Target, the phytanoyl-CoA dioxygenase PhyH from Flavobacteriaceae: MENTDVSIEKLAQQCFHAVFKTDTDKPGFHHFYFGKNNTPLEFRTIMTTLKKELSLLSETHFSKKLSYHWLVRFDQQVNTPFHVDNAGDQSFLLLGYEPSEVESELHIADYHAFAKANDHEHIVNFTPVFKEDESLLAPFTTKLKSFNKEAYHIVIMNNSNATLPAATLGVYHKAVIVKQDFSKSRVVNSMVLNMTSEDRSFKDRQMEEKYLNTTTIST

Starting design, a 94-residue minibinder: MKMPDLSKLDANDPESLEELLNFFEALENKFVEQAEEGDPSEAMDLMIQMIRKMKKKLKSDDEFFKKNPDLVKFLIDQIKLHLHSQPDFDESEV

Predicted structure:
């Protein structure tokens, strides 16, 4: 773990620069392979360590900390529409994928690029769930397909409302379950962070304590 | 309060719609009560707003659940993420 502490700080810097950005030249997400030699608890510790490092960077660059909107470990095989998660206007999502035999994909759509290419009304009429034909997003979509059954993965993405003159811009995401198999588990760690000036440190520690100490997996 | 069993919700069954509306009403009342008891938060306000919007849509369009079953189930999953994250949530009650 000590060698990974330095690596986690550098990883947080890479994630911050890729995701906590205000320009629109690339969609704000980052995916990394974390490796095979972890336990679920070690992985949850890495997730909370990443939050700590990202919050320090956010405070440095935006004068605001990151606080948990939610922090939870789920066993889910649910297809979703393209959406942003229900959170603050400036928010960030980390999805921590545990090894799974259930094949899934994460699709990430650059809504800002879509809106600019189509018309002004899409920029001003952003909705948390995309309501049109999703094939319209295809030219603006990155599909992440390689969630290795033997490895841990993390995807971080900007979950912010794309229509605001925010310090950062969000992307849509969509979970795609290739084939449901409820005899097998698909465990995802979901962490949503709000950018805030409020001191939420006590509540955040309580949420972390529950997350780190529970063996229960929500379904 | 009971979480709806997603495997048993049938968008074509009027009883499923009634169960869903009762669930959202109970959930809204619980979150409002918690905010009044002294720990309001931005996250709770966002959840209350989301619940109210979905309740309004389900009430104003009785075909909404039938036309949008995955969206309604997705919303329930969003609520589950929030509830399971709360320090005082007892998973044995769900």
């Amino acid at each position: 773990m000590e060698n990974t502490d330095v690596s986690i700080e550098k990883l947080a810097q890479q994630c911050f620069h890729a995701v906590f950005k205000t320009d629109t030249d690339k969609p704000g997400f980052h995916h990394f392979y974390f490796g095979k030699n972890n336990t679920p608890l070690e992985f949850r510790t890495i997730m909370t360590t990443l939050k700590k490092e990202l919050s320090l960077l956010s405070e440095t660059h935006f004068s605001k900390k990151l606080s948990y909107h939610w922090l939870v470990r789920f066993d889910q095989q649910v297809n979703t529409p393209f959406h942003v998660d229900n959170a603050g206007d400036q928010s960030f999502l980390l999805l921590g994928y545990e090894p799974s035999e259930v094949e899934s994909e994460l699709h990430i759509a650059d809504y800002h690029a879509f809106a600019k290419a189509n018309d002004h009304e899409h920029i001003v009429n952003f909705t948390p769930v995309f309501k049109e034909d999703e094939s319209l997003l295809a030219p603006f979509t990155t599909k992440l397909k390689s969630f290795n059954k033997e490895a841990y993965h993390i995807v971080i993405m900007n979950n912010s409302n794309a229509t605001l003159p925010a310090a950062t811009l969000g992307v849509y995401h969509k979970a795609v379950i290739v084939k449901q198999d409820f005899s097998k588990s698909r465990v995802v760690n979901s962490m949503v962070l709000n950018m805030t000036s409020e001191d939420r440190s006590f509540k955040d520690r309580q949420m972390e304590e529950k997350y780190l100490n529970t063996t229960t997996i929500s379904t | 309060m009971k979480m709806p069993d997603l495997s048993k919700l049938d968008a074509n069954d009027p009883e499923s719609l009634e169960e869903l509306l009762n669930f959202f009403e109970a959930l809204e009342n619980k979150f409002v009560e918690q905010a009044e008891e002294g720990d309001p938060s931005e996250a709770m306000d966002l959840m209350i707003q989301m619940i109210r919007k979905m309740k309004k849509k389900l009430k104003s369009d009785d075909e909404f659940f039938k036309k949008n079953p995955d969206l309604v189930k997705f919303l329930i999953d969003q609520i589950k993420l929030h509830l399971h994250s709360q320090p005082d949530f007892d998973e044995s009650e769900v």

The site on PhyH combines a hydrophobic strand surface (W70, V72, F74) with a more polar loop running from T80 to A87, and it extends to the lysines K203 and K210. Helix 4 of the binder covers most of it. Binder F74 rests against target T80, P81, H83 and V129, binder Q78 hydrogen-bonds to the loop, and binder L81 and S85 lie on the strand. Helix 2 adds contacts through A43, L46 and M50. Both chains have an L71 and an F74, so these need keeping apart.

Nothing here is measured: the structures are predicted, and each effect on binding is a computed judgement of the modelled interface. Each mutant is built on and compared with the current lead, initially the starting design.

## S41E and A43S

With S41E in a binder loop and A43S in helix 2, predicted binding is unchanged. S41 only grazes target R200, whereas the glutamate forms salt bridges with both R200 and K203. Serine at 43 sits against target H69, as alanine does. The charge pairs bring no net gain, perhaps because water competes well for such groups, and neither substitution is kept.

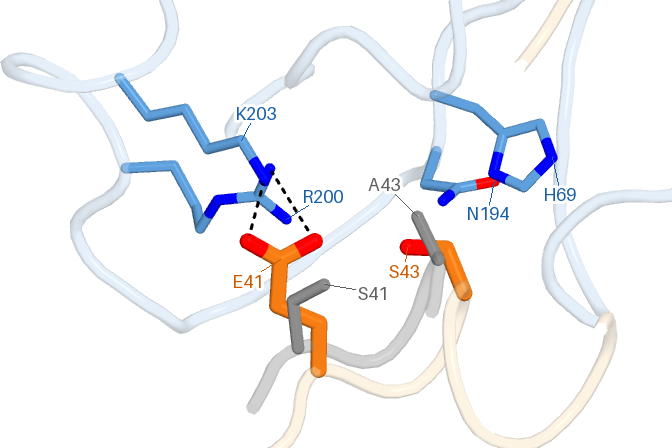
S41E and A43S with target H69, N194, R200 and K203, showing old side chains in gray, new ones in orange and target residues in blue. Here and below, any dashes link polar atoms that lie close in one sampled model; the text follows the consensus of the predictions, so the two can differ.

## S41D and A43Y

S41D with A43Y comes out level with the current lead in the prediction. The shorter acid pairs with target K203 alone. Tyrosine keeps the contact with target H69, reaches A87 and G88, and hydrogen-bonds to N194. Meanwhile binder M50 loses its contact with target N86, which may offset these additions. The lead stays as it is.

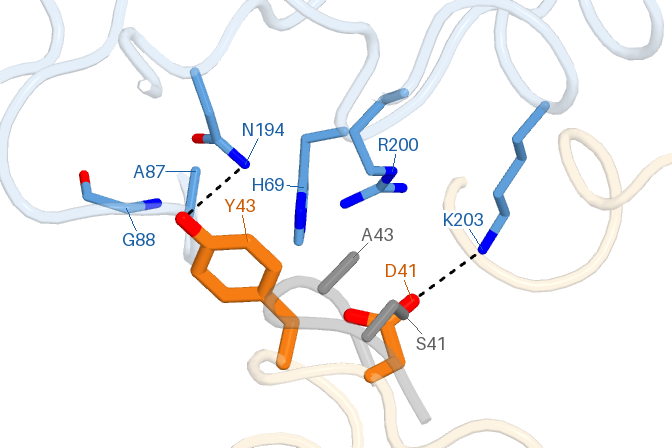
A43Y and S41D with target H69, A87, G88, N194, R200 and K203.

## F74A and L81K

The helix 4 pair F74A and L81K makes the design far less likely to bind, by the model, and is dropped. Alanine removes the ring that lies against target T80, P81, H83 and V129, while lysine brings a charge to the hydrophobic strand. The model cannot place this mutant reliably, so its new contacts are unknown, and this pair alone cannot show which substitution is responsible.

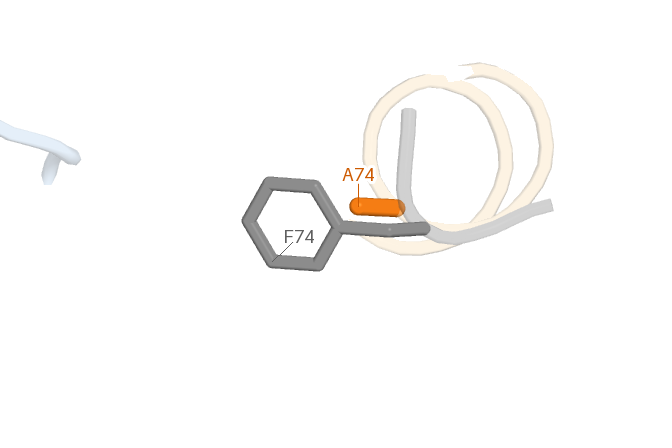
F74A, with the old binder laid onto the new pose and no target residue near enough to draw.

## Q78Y and L81K

Predicted binding is reduced when Q78Y accompanies L81K. In the lead, binder Q78 leans on target W70 and hydrogen-bonds to D85 and the backbone of N86. A bulky, rigid tyrosine may be unable to reproduce those bonds, but the mutant's pose is uncertain and the lysine could share the blame. The pair is set aside.

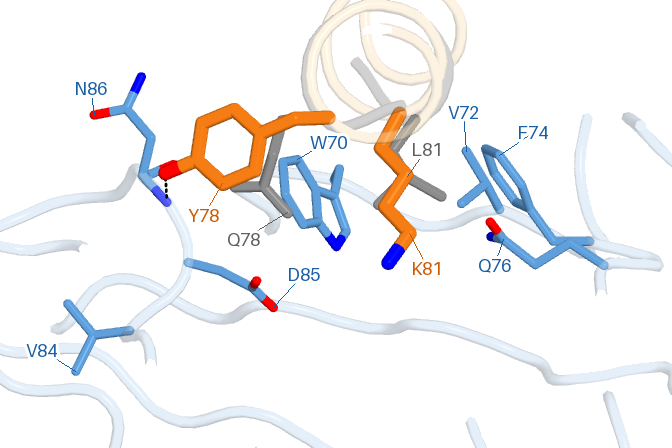
Q78Y and L81K with target W70, V72, F74, D85 and N86 among the residues drawn.

## Q78K and L81K

Combining Q78K with L81K leaves predicted binding about where it is. Binder K78 stays against target W70, hydrogen-bonds to H83 and forms a salt bridge with D85. Binder K81 covers target W70, V72 and F74 as leucine does, presumably through its long hydrocarbon stem. Binder S7, D70 and D77 gain contacts with target F182, N79 and Q76 respectively, while binder M50 leaves target N86.

This mutant differs from the previous one only at 78, so the model prefers lysine to tyrosine there, plausibly because it complements target D85. The starting design remains the lead.

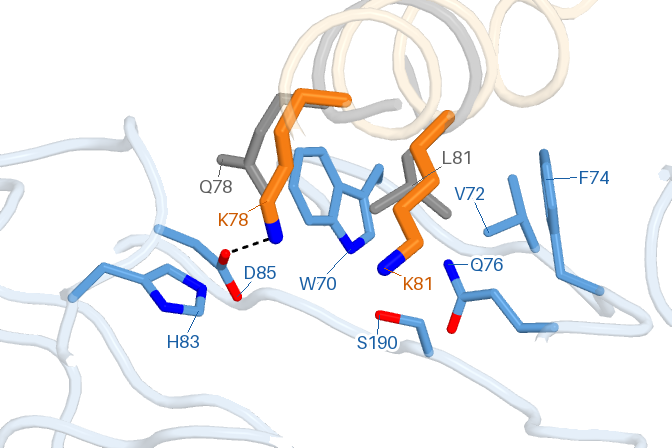
Q78K and L81K with target W70, V72, F74, Q76, H83, D85 and S190.

## K80M and L81Q

K80M with L81Q is predicted to bind about as tightly as the lead and is not carried forward. Methionine gives up the faint contact between binder K80 and target T219. Glutamine at 81 retains the packing against target W70, V72 and F74 and adds hydrogen bonds to W70 and S190. The position appears to accept a polar tip on a flexible side chain.

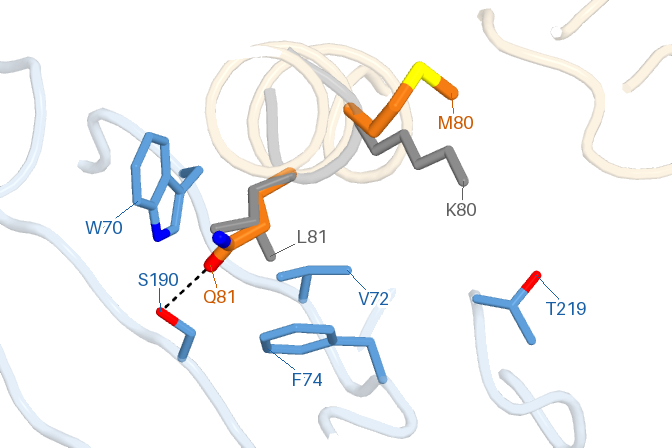
L81Q and K80M with target W70, V72, F74, S190 and T219.

## F74Q and L81I

The mutant carrying F74Q and L81I falls far behind in the prediction and is discarded. It has no dependable pose from which to read contacts. Glutamine probably cannot replace the broad nonpolar face that binder F74 offers target P81 and V129. Isoleucine, though as hydrophobic as leucine, branches closer to the backbone and may also fit the strand poorly.

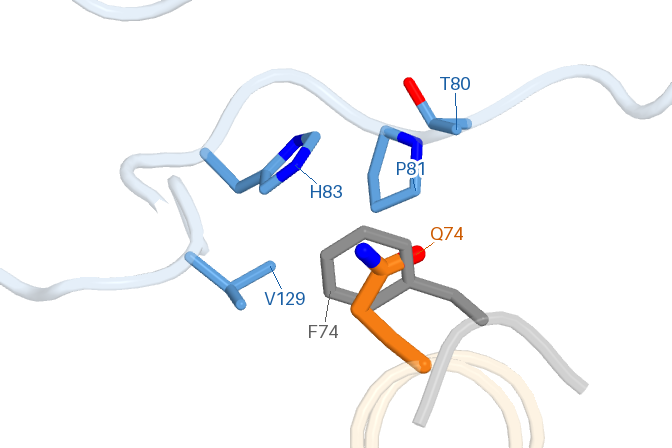
F74Q with target T80, P81, H83 and V129.

## N12S and F74G

N12S together with F74G sharply reduces predicted binding, and neither is kept. Binder N12 lies in a loop with no lasting target contact, so suspicion falls on the glycine, which removes the aromatic packing and may loosen helix 4. Again the model settles on no convincing placement. Alanine, glutamine and glycine at 74 all accompany large predicted losses, which suggests that the ring is an anchor, although none is tested alone.

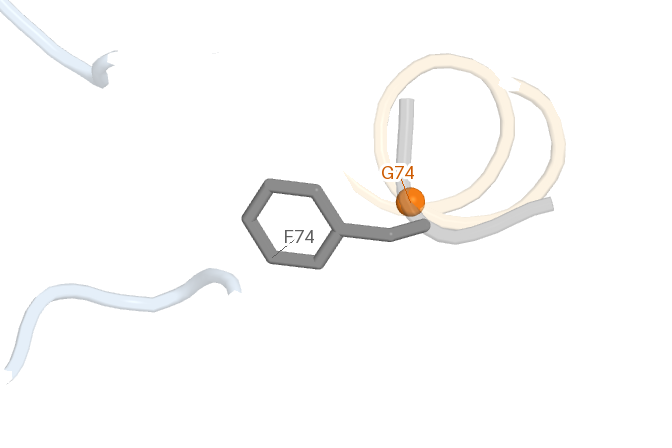
F74G, with the old binder overlaid on the new pose and no target residue within drawing distance.

## D39E and H84T

The prediction is indifferent to D39E with H84T, so the lead stands. Neither acid at loop position 39 engages the target steadily. In helix 4, threonine loses the packing and hydrogen bond that H84 makes with target S218, but keeps the backbone hydrogen bond to target K210. The S218 contact therefore seems dispensable.

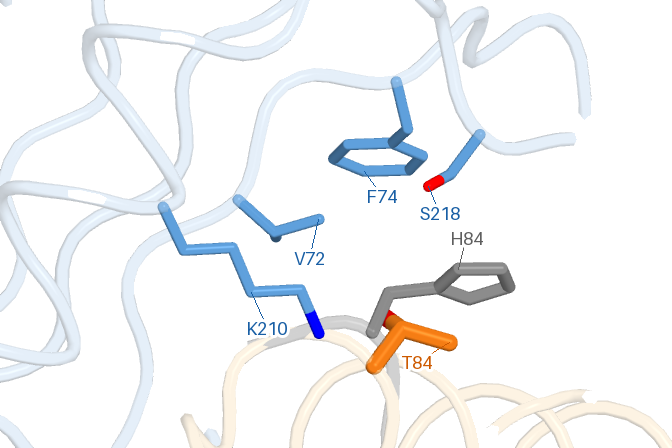
H84T with target V72, F74, K210 and S218.

## L81V and S85T

With L81V and S85T, the binder is predicted to bind much more weakly, and the pair is rejected. In the lead, both positions press against target W70, and binder S85 hydrogen-bonds to the backbone of target L71. Valine shortens the reach at 81, threonine adds bulk at 85, and both are β-branched residues that suit helices relatively poorly. Any of these could matter, and the pose is too uncertain to distinguish them.

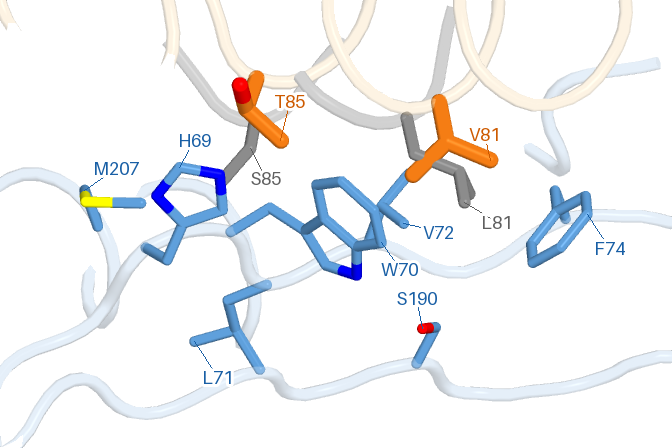
L81V and S85T with target H69, W70, L71, V72, F74, S190 and M207.

## L46Q and L81K

Predicted binding is improved by L46Q with L81K, and this mutant becomes the current lead. In helix 2, L46 packs against target A87, whereas glutamine only brushes H69, N86 and A87. Binder K81 preserves the contacts with target W70, V72 and F74, and binder S7 gains one with target F182. Lysine can interact favorably with aromatic rings, but the contacts do not clearly explain the gain, and neither substitution can take sole credit.

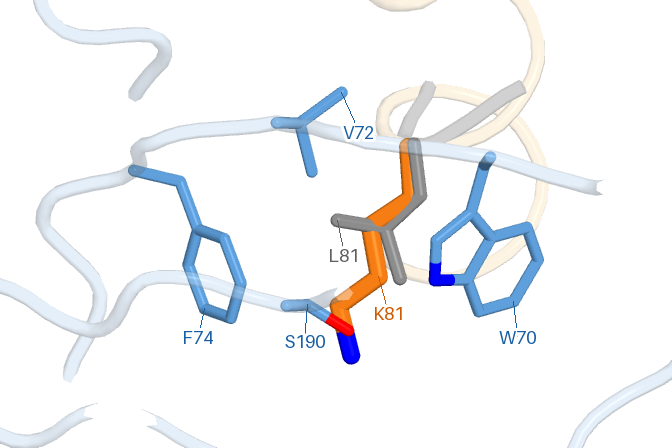
L81K with target W70, V72, F74 and S190.

## L71I and F89L

Adding L71I and F89L to the new lead makes no appreciable difference to predicted binding. Binder L71, in helix 4, now only skims target P81 and V129, and isoleucine makes no consistent contact. Loop position 89 stays at the fringe of target K210 with either residue. Binder E91 gains a hydrogen bond to target T216 as binder S7 parts from target F182. Both substituted positions look peripheral, and the lead is retained.

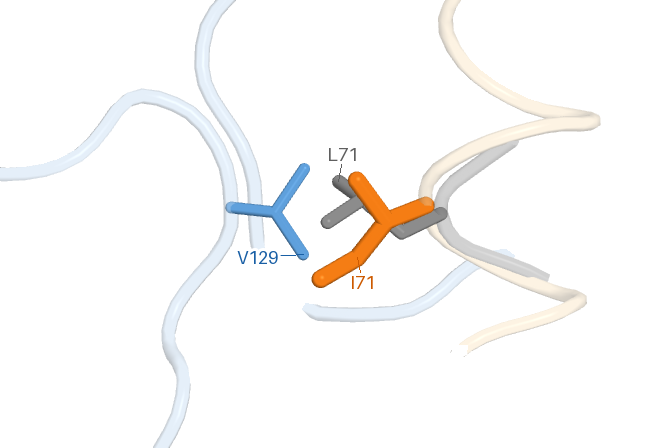
L71I beside target V129, with the old binder laid onto the new pose.

## Q46L and Q86E

Q46L with Q86E ties with the lead in the prediction and is not adopted. The restored leucine lies against target N86. Binder E86, in the loop after helix 4, keeps the backbone hydrogen bond to target K210 and adds a salt bridge with K203. Glutamine at 46 thus appears unnecessary, unless the new charge pair masks its loss.

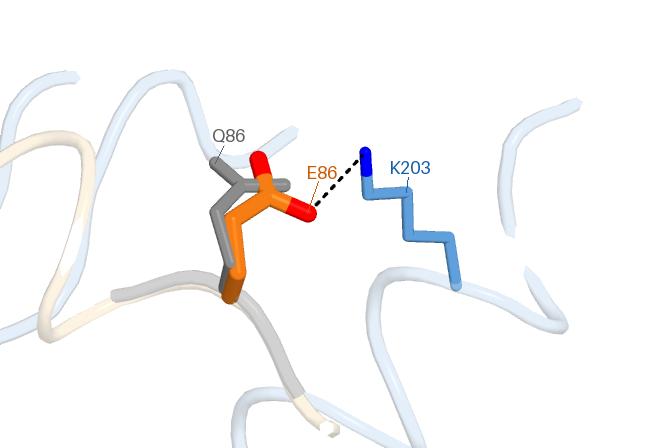
Q86E with target K203.

## Q46M and L71E

Predicted binding holds steady with Q46M and L71E. Methionine turns the glancing contacts at 46 into packing against target A87, and glutamate trades a light touch on target P81 and V129 for a salt bridge with K131. Binder S85 now packs against target L71 instead of hydrogen-bonding to its backbone, and binder S7 loses target F182. The gains and losses may cancel, and the lead is unchanged.

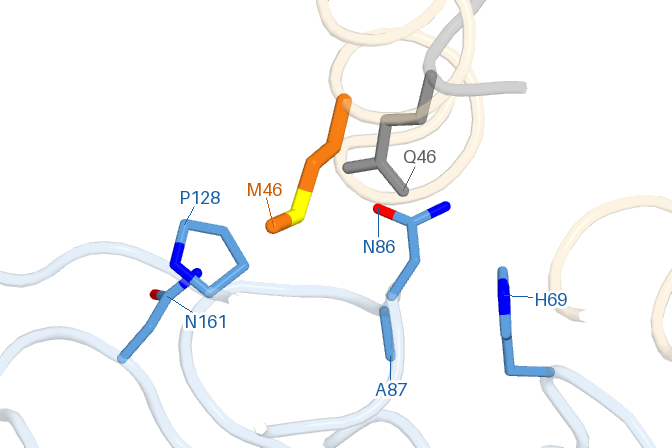
Q46M with target H69, N86, A87, P128 and N161.

## S16D and L27V

The helix 1 pair S16D and L27V comes out far ahead in the prediction and joins the lead. Neither position has a steady target contact before or after. The new contacts arise elsewhere: the backbone of binder A43 and binder H82 each hydrogen-bond to target N86, and binder K80 packs against target F74. The substitutions may adjust how the binder's helices sit together, presenting helices 2 and 4 more favorably. That mechanism is an inference, and the two contributions cannot be separated.

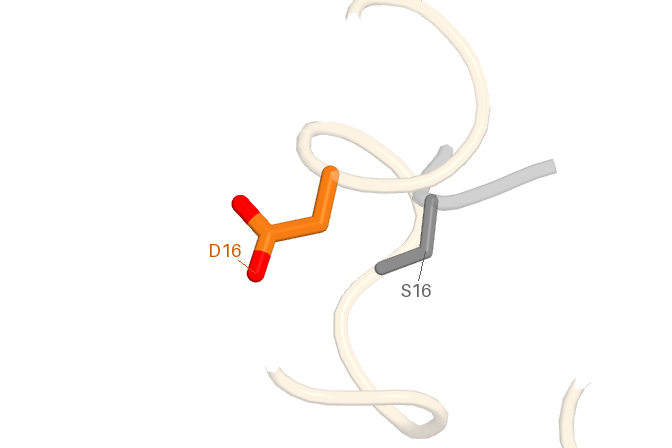
S16D, with no target residue close enough to be shown.

## The design and the site

The best design overall carries S16D, L27V, L46Q and L81K. Its interface is modelled with confidence, and it is predicted to bind far more tightly than the starting design.

Its sequence: MKMPDLSKLDANDPEDLEELLNFFEAVENKFVEQAEEGDPSEAMDQMIQMIRKMKKKLKSDDEFFKKNPDLVKFLIDQIKKHLHSQPDFDESEV

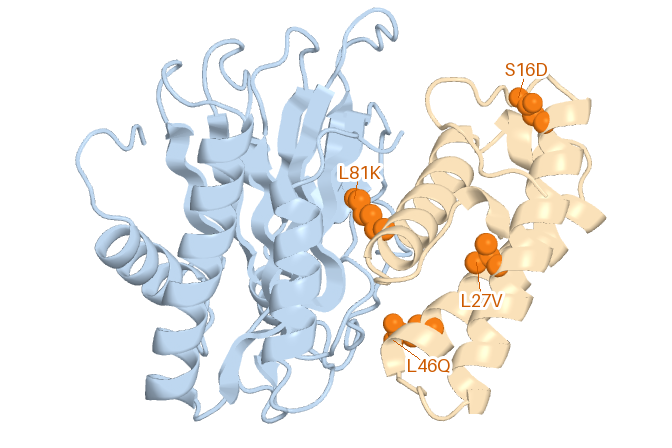
The whole final complex, with the target in pale blue, the binder in pale orange and side chains that differ from the start as orange spheres.

The predictions favor a binder whose helix 4 spans the target's hydrophobic strand and the neighboring loop. At binder position 74 they favor phenylalanine, set against target T80, P81, H83 and V129. Position 78 suits a flexible hydrogen-bond donor for target D85, with glutamine or lysine preferred to tyrosine. Position 81 needs enough reach to cover target W70, V72 and F74: leucine, glutamine and lysine all manage this, and the best design has lysine. Serine is the safer choice at 85, close to the strand's backbone.

Helix 1 does best with D16 and V27 together, a pair that accompanies added hydrogen bonding to target N86. Binder positions 43, 46 and 71 appear permissive, and mutants with extra salt bridges to target K131, R200 or K203 show no net predicted benefit. The changes to avoid, all judged from paired substitutions, are small or polar replacements for binder F74, tyrosine at 78, and β-branched residues at 81 and 85.